What an Acidic Edge Asks of a Nanobody: Worked Problems on a DUF1413 Protein

The target is a DUF1413 domain-containing protein from Hyphomicrobiales bacterium, and the sequence shown may be one domain of it. DUF stands for "domain of unknown function".

Target sequence: MDQNETEKLRKAIAQRPEGQFHLSDLYGEEWDQICIGDKVKLGNAFQKAVASNEFENVEDTGEKHDGGRVYVKGGQD

The binder is a nanobody, which reaches its target mainly through three loops, CDR1, CDR2 and CDR3. Residues are numbered sequentially along each chain.

Starting nanobody: QVQLVESGGGPVEAGGSLRLSCAASGRTSSIRRMAWFRQAPGKEREFLSVLYIDVNYASIADSVKGRFTMSRDPAKITVYLQMNGLKPEDTAVYYCAATSRSGGRIRLGDDPDTDWGQGTQVTVSS

This is the structural model for those sequences.
């Protein structure tokens, strides 16, 4: 993911309550405008970025349900 | 390797409460998740809860939500399972698990990096 996309997602995460989320939740209604091939690329890129600690207070649960991979936003330390 | 030691099990009357503890030792700096499971006689091991250490967030299985809560000691790698409103159906061996891996499915207990405790018996009498 480029830096602009990363900052967009950081802002979206900051606005969410703690708890479980999908990547699609970060895009809202825009998600439906994205073709399946680009959704897959975004999903893979986001998973790599989370694994590289590019997103504070986010953990990859490794679970898939409700149509996608589940992530968790925690609270501050 | 991480060593896990559960404690706090024992007999309890229905409707009662117990608090299980799991102390981790060894290479604890690599632990990313800690979880509780249980296994009743003749049944498959059942996932109960997971704590995601780095984000300090706990998830509880629907079957025990509202009765069980998971927490940690902020000073060390020790997690707790608070069990309220205990029923005879909660009788089982309770296991603590830890993994250094994110992205794996801890709910299934099949992550190859998972360390398991020896378990502690909980027996709920009617």
């Amino acid at each position: 993911m480029d830096q602009n996309e990363t900052e967009k997602l950081r802002k979206a995460i900051a606005q969410r309550p703690e708890g479980q989320f999908h990547l699609s939740d970060l895009y809202g209604e825009e998600w439906d405008q994205i073709c399946i091939g680009d959704k897959v690329k975004l999903g893979n890129a986001f998973q790599k970025a989370v694994a590289s600690n590019e997103f504070e207070n986010v953990e990859d649960t490794g679970e898939k349900h409700d149509g996608g991979r589940v992530y968790v936003k925690g609270g501050q330390d | 390797q991480v060593q896990l030691v559960e404690s706090g099990g024992g007999p309890v009357e229905a409707g009662g409460s117990l608090r299980l503890s799991c102390a981790a030792s060894g290479r604890t700096s690599s632990i990313r998740r800690m979880a509780w499971f249980r296994q009743a006689p003749g049944k498959e091991r059942e996932f109960l809860s997971v704590l995601y250490i780095d984000v300090n967030y706990a998830s509880i299985a629907d079957s025990v939500k509202g009765r069980f809560t998971m927490s940690r000691d902020p000073a060390k790698i020790t997690v707790y399972l608070q069990m309220n409103g205990l029923k005879p159906e909660d009788t089982a061996v309770y296991y603590c698990a830890a993994t250094s891996r994110s992205g794996g499915r801890i709910r299934l207990g099949d992550d190859p990096d998972t360390d398991w405790g020896q378990g502690t018996q909980v027996t709920v009498s009617s």

The site combines strand residues of the target (V58, E59, D60, V72) with nearby loop residues (G19, N57, T61, E63, R69, G74). E59, D60 and E63 make it notably acidic. The starting binder meets it with R33 from CDR1, Y52, V55 and Y57 from CDR2, and R105 and R107 from CDR3. Both the structures and the binding outcomes here come from computation, not from the bench, so read each effect as a forecast. Each variant is built on the best design so far and compared with it.

Problem: Y57F/R105L/R107N changes one CDR2 residue and two CDR3 residues. In what direction, if any, would it move binding to the target?

Solution: Downward, and by a large margin, according to the prediction. In the starting design, Y57 packs against the target's G19 and V72, while R105 and R107 both lie against its E63. The variant gives no reliable model of the complex, so its new contacts are unknown. Losing two positive charges beside an acidic residue probably hurts, but the three mutations are not separated. The starting design stays the best so far.

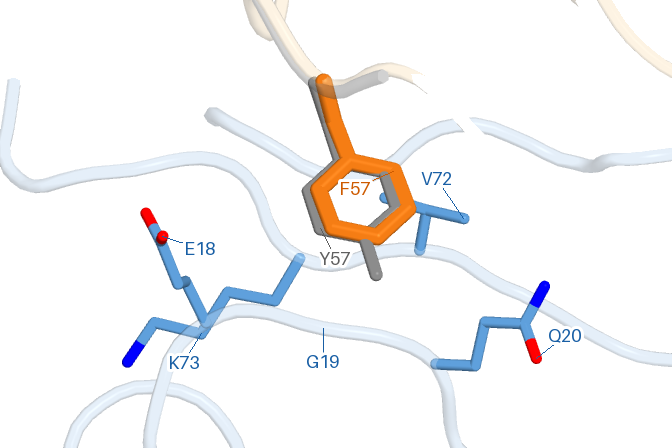
Close-up of Y57F, with the old side chain in gray, the new one in orange and target residues E18, G19, Q20, V72 and K73 in blue. Only one of the repeated predictions is pictured each time, with dashes for its possible hydrogen bonds; only those that persist from model to model count as bonds in the text.

Problem: R32 sits in CDR1, next to R33. Is R32N a neutral change as far as binding goes?

Solution: No, it's predicted to be detrimental. This is puzzling from the contacts alone, because R32 has no steady contact with the target in the starting design, and the variant's own pose is uncertain. One possible reason is that asparagine removes a positive charge facing an acidic surface. R32 is kept.

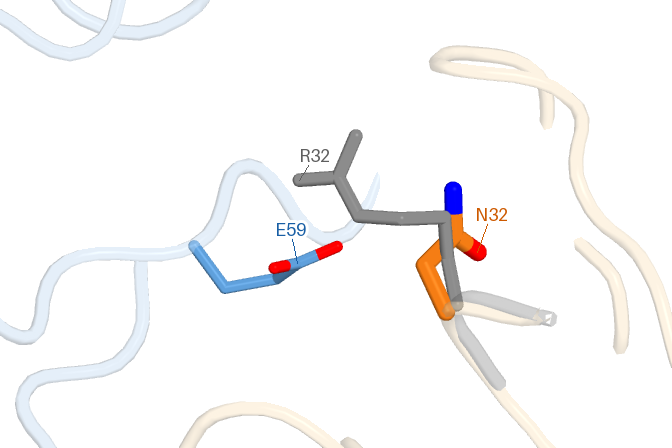
Close-up of R32N laid onto the earlier design's pose, with target residue E59.

Problem: R33K, also in CDR1, swaps one positively charged side chain for another. Would this variant outcompete the best design so far for the target?

Solution: No, plausibly it would lose. R33 forms a salt bridge with the target's E59, its side chain hydrogen-bonds to the backbone of D60 and T61, and it packs on T61. No dependable pose shows what K33 does instead. Lysine keeps the charge but has fewer hydrogen-bonding groups, which may be the cost here. R33 stays.

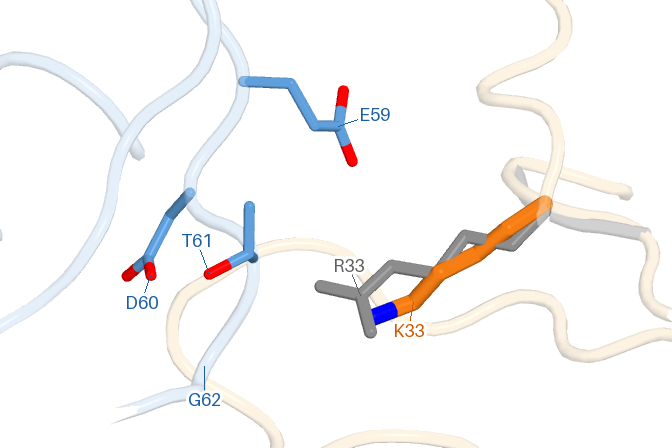
Close-up of R33K laid onto the earlier design's pose, with target residues E59, D60, T61 and G62.

Problem: D54M/V55P/G104D alters two neighbors in CDR2 and one residue in CDR3. Does it weaken the interaction between the binder and the target?

Solution: No, the interaction is predicted to tighten. D54 had placed a negative charge near the target's E59; M54 instead packs on N53. P55 keeps V55's contacts with N57, V58 and E59 but gives up G74. Residue 104 only grazes T61 and G62, before and after. Elsewhere, the side chain of R32 now hydrogen-bonds to N53 and to the backbone of V50 and A51, while R33 loses its salt bridge with E59 and its packing on T61, and R107 loses E63. Relief of the charge clash at 54 is a likely contributor, but the three mutations arrive together. All three are carried forward.

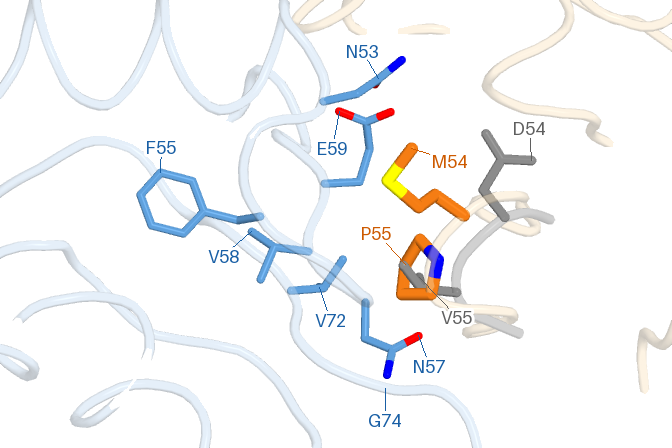
Close-up of V55P and D54M, with target residues N53, F55, N57, V58, E59, V72 and G74.

Problem: Y52 is a CDR2 residue near the middle of the interface. In what direction, if any, would Y52M move binding to the target?

Solution: Downward, with a large predicted loss. Y52 packs on the target's E59, T61 and V72, and the variant yields no trustworthy pose. Methionine is greasy and flexible but lacks the aromatic ring, which probably matters for covering this mixed patch. Y52 stays.

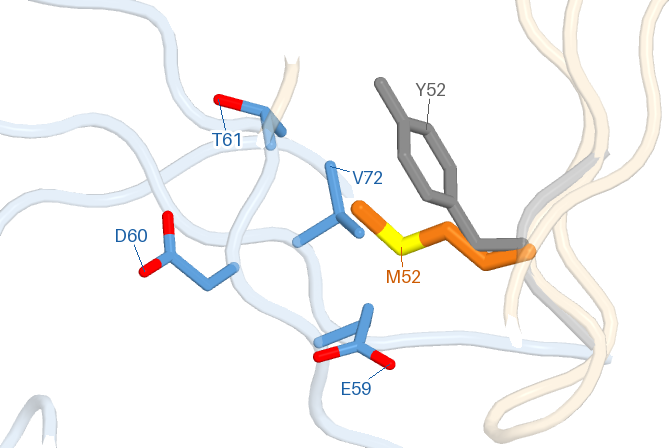
Close-up of Y52M laid onto the earlier design's pose, with target residues E59, D60, T61 and V72.

Problem: R32F/P55L/D104E touches all three CDRs. Is it a neutral change as far as binding goes?

Solution: No, it's detrimental by prediction. In the best design so far, R32 bonds to the backbone of V50 and A51 and to N53, and forms a salt bridge with E59; F32 merely brushes E59 and D60. L55 reaches more of the target than P55 did, adding V72 and G74, while E104 has no lasting contact. The binder also shifts: R101 and R105 gain salt bridges with E59 and Y57 gains packing on E18, but S102 loses A51 and its hydrogen bond to E59. Phenylalanine cannot replace arginine's charge, a plausible part of the loss, though the trio hides each share. None is kept.

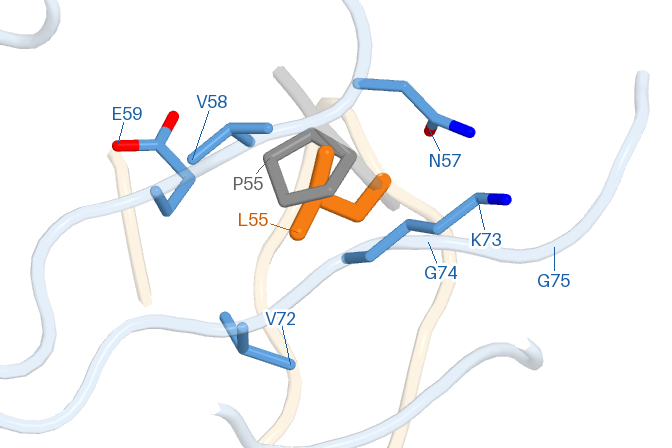
Close-up of P55L, with target residues N57, V58, E59, V72, K73, G74 and G75.

Problem: R32H/S102K/G103Q pairs a CDR1 mutation with two neighbors in CDR3. Would this variant outcompete the best design so far for the target?

Solution: No, plausibly it would lose, and heavily. It gives up R32's bonds to V50, A51, N53 and E59, along with S102's packing on A51 and hydrogen bond to E59. G103 only skims D60, T61, G62 and R69. The replacements have no settled pose. Histidine is shorter than arginine and mostly uncharged at neutral pH, so it may be a poor stand-in, but the blame cannot be divided. All three original residues remain.

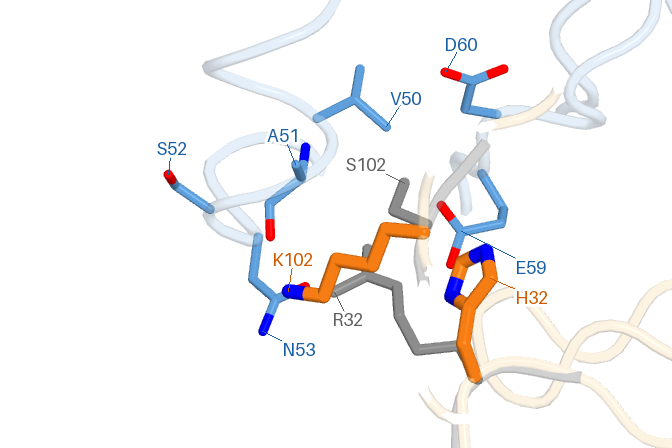
Close-up of R32H and S102K laid onto the earlier design's pose, with target residues V50, A51, S52, N53, E59 and D60.

Problem: M54, in CDR2, is already hydrophobic. Does M54F weaken the interaction between the binder and the target?

Solution: Yes, it's predicted to weaken it greatly. M54 packs on the target's N53, and no convincing pose emerges for F54. The ring is bulkier and more rigid than methionine's slender chain, so it may not fit here. M54 stays.

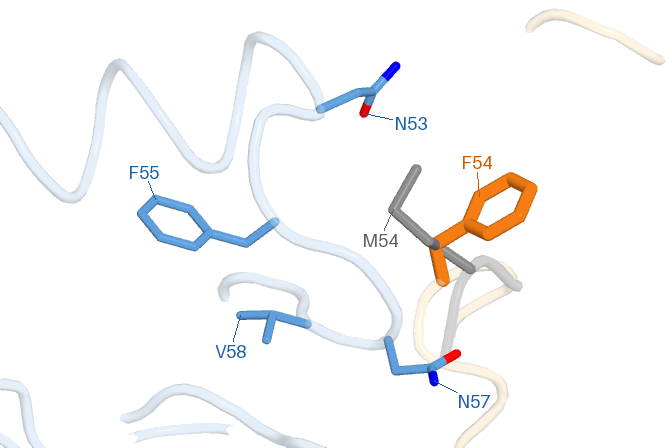
Close-up of M54F laid onto the earlier design's pose, with target residues N53, F55, N57 and V58.

Problem: G103 is a CDR3 glycine, with no side chain. In what direction, if any, would G103R move binding to the target?

Solution: Downward, and steeply, in the prediction. G103 lies close to D60, T61, G62 and R69 of the target, touching them only lightly. The model cannot place R103 with confidence. A long side chain probably needs room that this close approach does not offer, even with acidic D60 nearby. G103 stays.

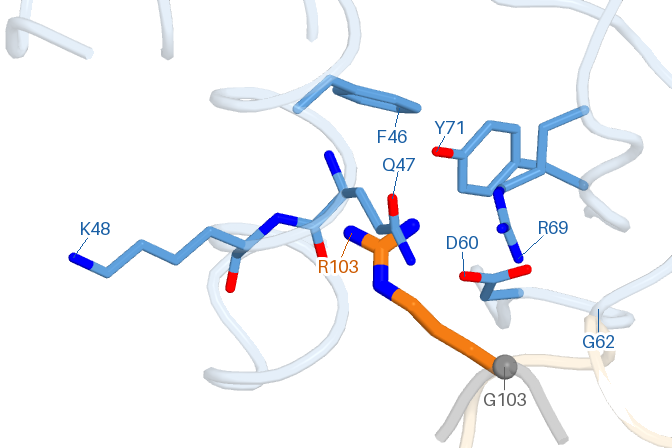
Close-up of G103R laid onto the earlier design's pose, with target residues F46, Q47, K48, D60, G62, R69 and Y71.

Problem: A58 lies in CDR2, away from the target. Is A58I a neutral change as far as binding goes?

Solution: No, it's predicted to be beneficial. Yet neither A58 nor I58 has a steady contact with the target, and the one recorded change elsewhere is a loss: R33's hydrogen bond to the backbone of T61. The contacts therefore do not explain the gain. I58 joins the best design so far.

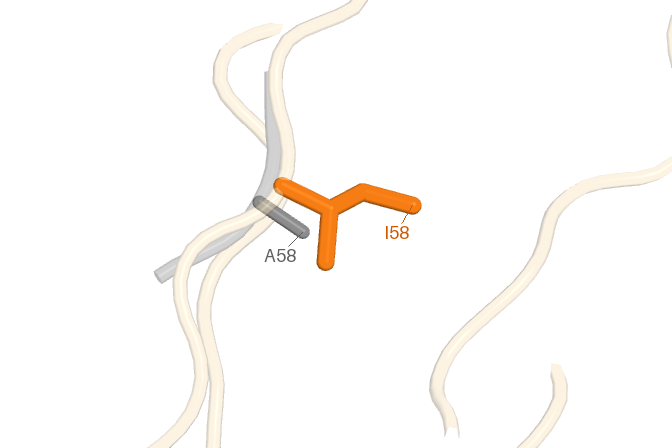
Close-up of A58I, where no target residue is close enough to be drawn.

Problem: P55I revisits CDR2 with a larger hydrophobic side chain. Would this variant outcompete the best design so far for the target?

Solution: No, plausibly it would lose. I55 keeps P55's contacts with N57, V58 and E59 and adds V72 and G74, and R107 regains E63. In exchange, R32 loses its hydrogen bond to the backbone of V50, M54 loses N53, and S102 loses A51. The added bulk may disturb these neighbors more than it helps. P55 stays.

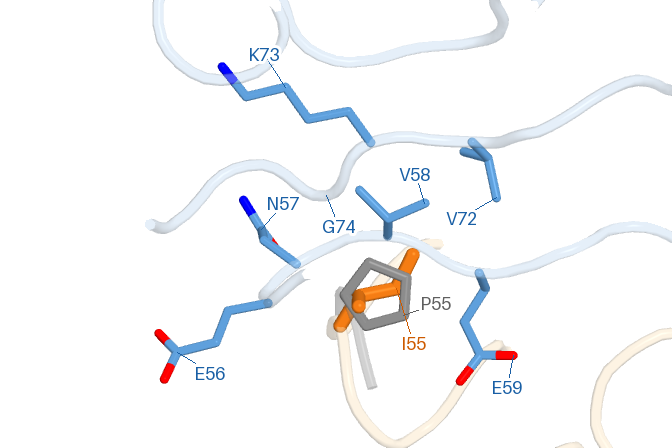
Close-up of P55I, with target residues E56, N57, V58, E59, V72, K73 and G74.

Problem: R32I/Y52F/L108F spans CDR1, CDR2 and CDR3. Does it weaken the interaction between the binder and the target?

Solution: Yes, the predicted weakening is large. R32 bonds to the backbone of V50, to N53 and to E59, while Y52 packs on E59, T61 and V72; L108 has no steady contact. The variant's pose is too uncertain to read. Isoleucine offers neither charge nor polar groups at 32, a likely handicap, but F52 and F108 may share the blame. None is adopted.

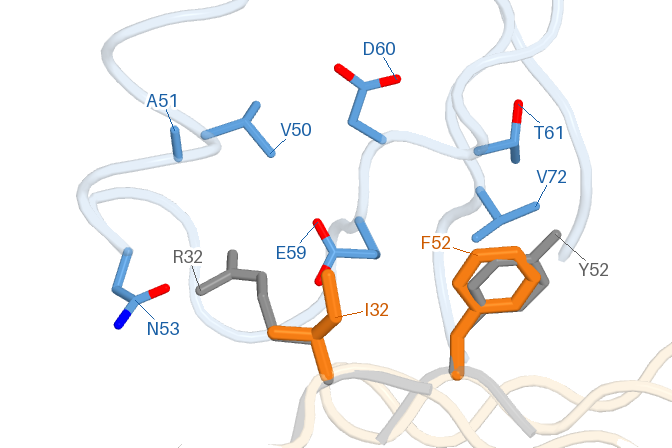
Close-up of Y52F and R32I laid onto the earlier design's pose, with target residues V50, A51, N53, E59, D60, T61 and V72.

Problem: S102 is a small polar residue in CDR3. In what direction, if any, would S102W move binding to the target?

Solution: Downward, again with a large predicted drop. S102 packs on the target's A51 and hydrogen-bonds to E59. Tryptophan is far bulkier, so crowding is a reasonable suspicion, though no sound pose confirms it. S102 stays.

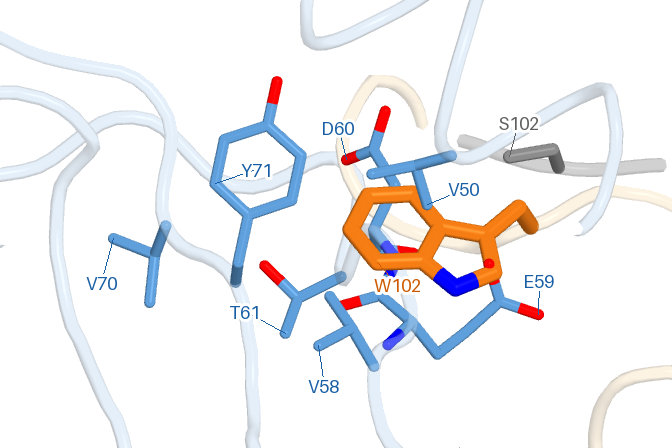
Close-up of S102W laid onto the earlier design's pose, with target residues V50, V58, E59, D60, T61, V70 and Y71.

Problem: R33K returns, now in a binder that carries M54, P55, I58 and D104. Is it a neutral change as far as binding goes?

Solution: No, this time it's predicted to be beneficial. R33 had by now kept only its hydrogen bond to the backbone of D60. K33 bonds to the backbone of both D60 and T61 and packs on E59, and R32 gains packing on E59 too. With arginine's earlier contacts already gone, lysine probably has less to lose and still brings the positive charge. K33 is carried forward.

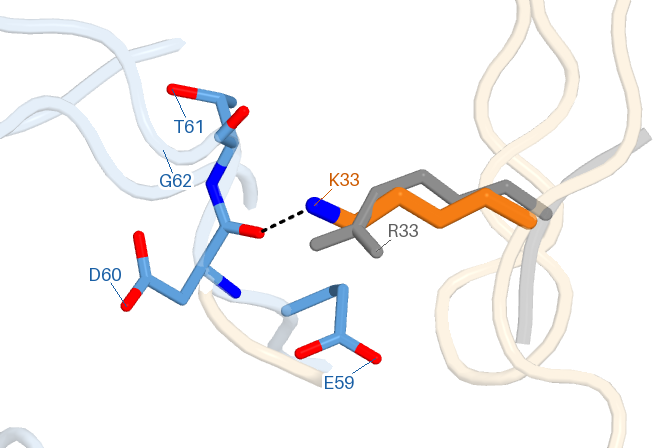
Close-up of R33K, with target residues E59, D60, T61 and G62.

Problem: P55V restores the starting residue at this CDR2 position. Would this variant outcompete the best design so far for the target?

Solution: No, plausibly it would lose. V55 still packs on N57, V58 and E59, trading K73 for G74, and R107 picks up E63. However, R32 and K33 lose their packing on E59, and M54 loses N53. The losses at neighboring residues fit the result better than anything at 55 itself. P55 stays.

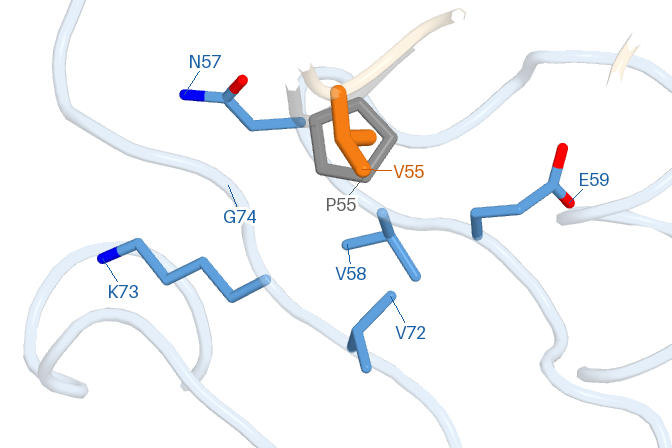
Close-up of P55V, with target residues N57, V58, E59, V72, K73 and G74.

Problem: R107K keeps a positive charge in CDR3. Does it weaken the interaction between the binder and the target?

Solution: No, the interaction is predicted to be essentially unaffected. R107 barely reaches the target's E63, whereas K107 packs on it and forms a salt bridge. That looks like an improvement, yet the prediction shows no clear benefit. Both residues carry the same charge, which may be why they rank alike. R107 is retained.

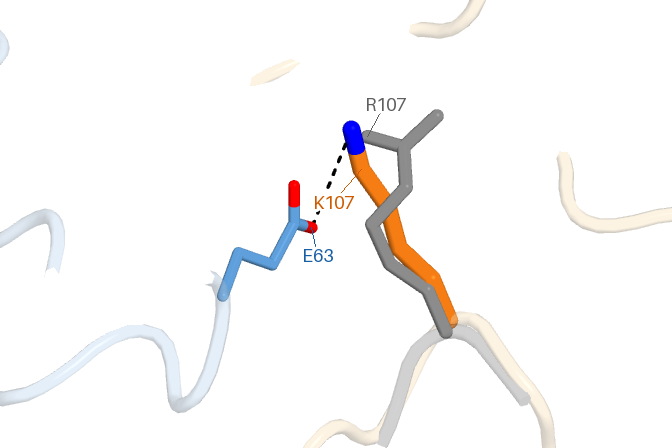
Close-up of R107K, with target residue E63.

The best design overall therefore carries R33K/D54M/V55P/A58I/G104D, and its predicted advantage over the starting nanobody is large.

Final nanobody: QVQLVESGGGPVEAGGSLRLSCAASGRTSSIRKMAWFRQAPGKEREFLSVLYIMPNYISIADSVKGRFTMSRDPAKITVYLQMNGLKPEDTAVYYCAATSRSGDRIRLGDDPDTDWGQGTQVTVSS

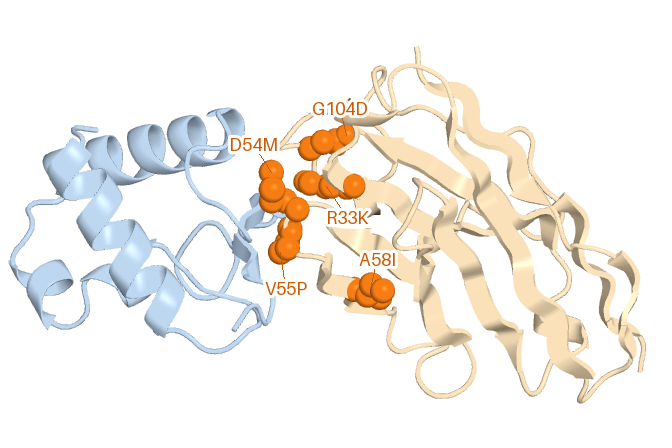
The whole final complex, with the target in pale blue, the binder in pale orange and the side chains that differ from the start as orange spheres.

What does this target want from a binder? The predictions favor positive charge from CDR1 against its acidic edge. Position 32 favors arginine, which reaches E59, N53 and the backbone of V50; asparagine alone loses, as do the combinations containing phenylalanine, histidine or isoleucine. Position 33 also suits a positive side chain, but whether arginine or lysine is better depends on the surrounding design.

In CDR2, keep Y52 over E59, T61 and V72; methionine is costly, and phenylalanine was tried only in company. At 54, slim, uncharged methionine is favored over bulky phenylalanine, and avoiding a negative charge near E59 seems wise. At 55, proline outranks isoleucine and valine, even where they touch more of the target. I58 helps for reasons the contacts do not show.

In CDR3, keep 102 small and polar beside A51 and E59, and leave 103 as glycine. Positive residues at 105 and 107 suit E63, although their removal was tested only together with Y57F, and lysine serves as well as arginine at 107. The value of D104 remains unisolated. Above all, a new contact is worth having only if its neighbors keep theirs.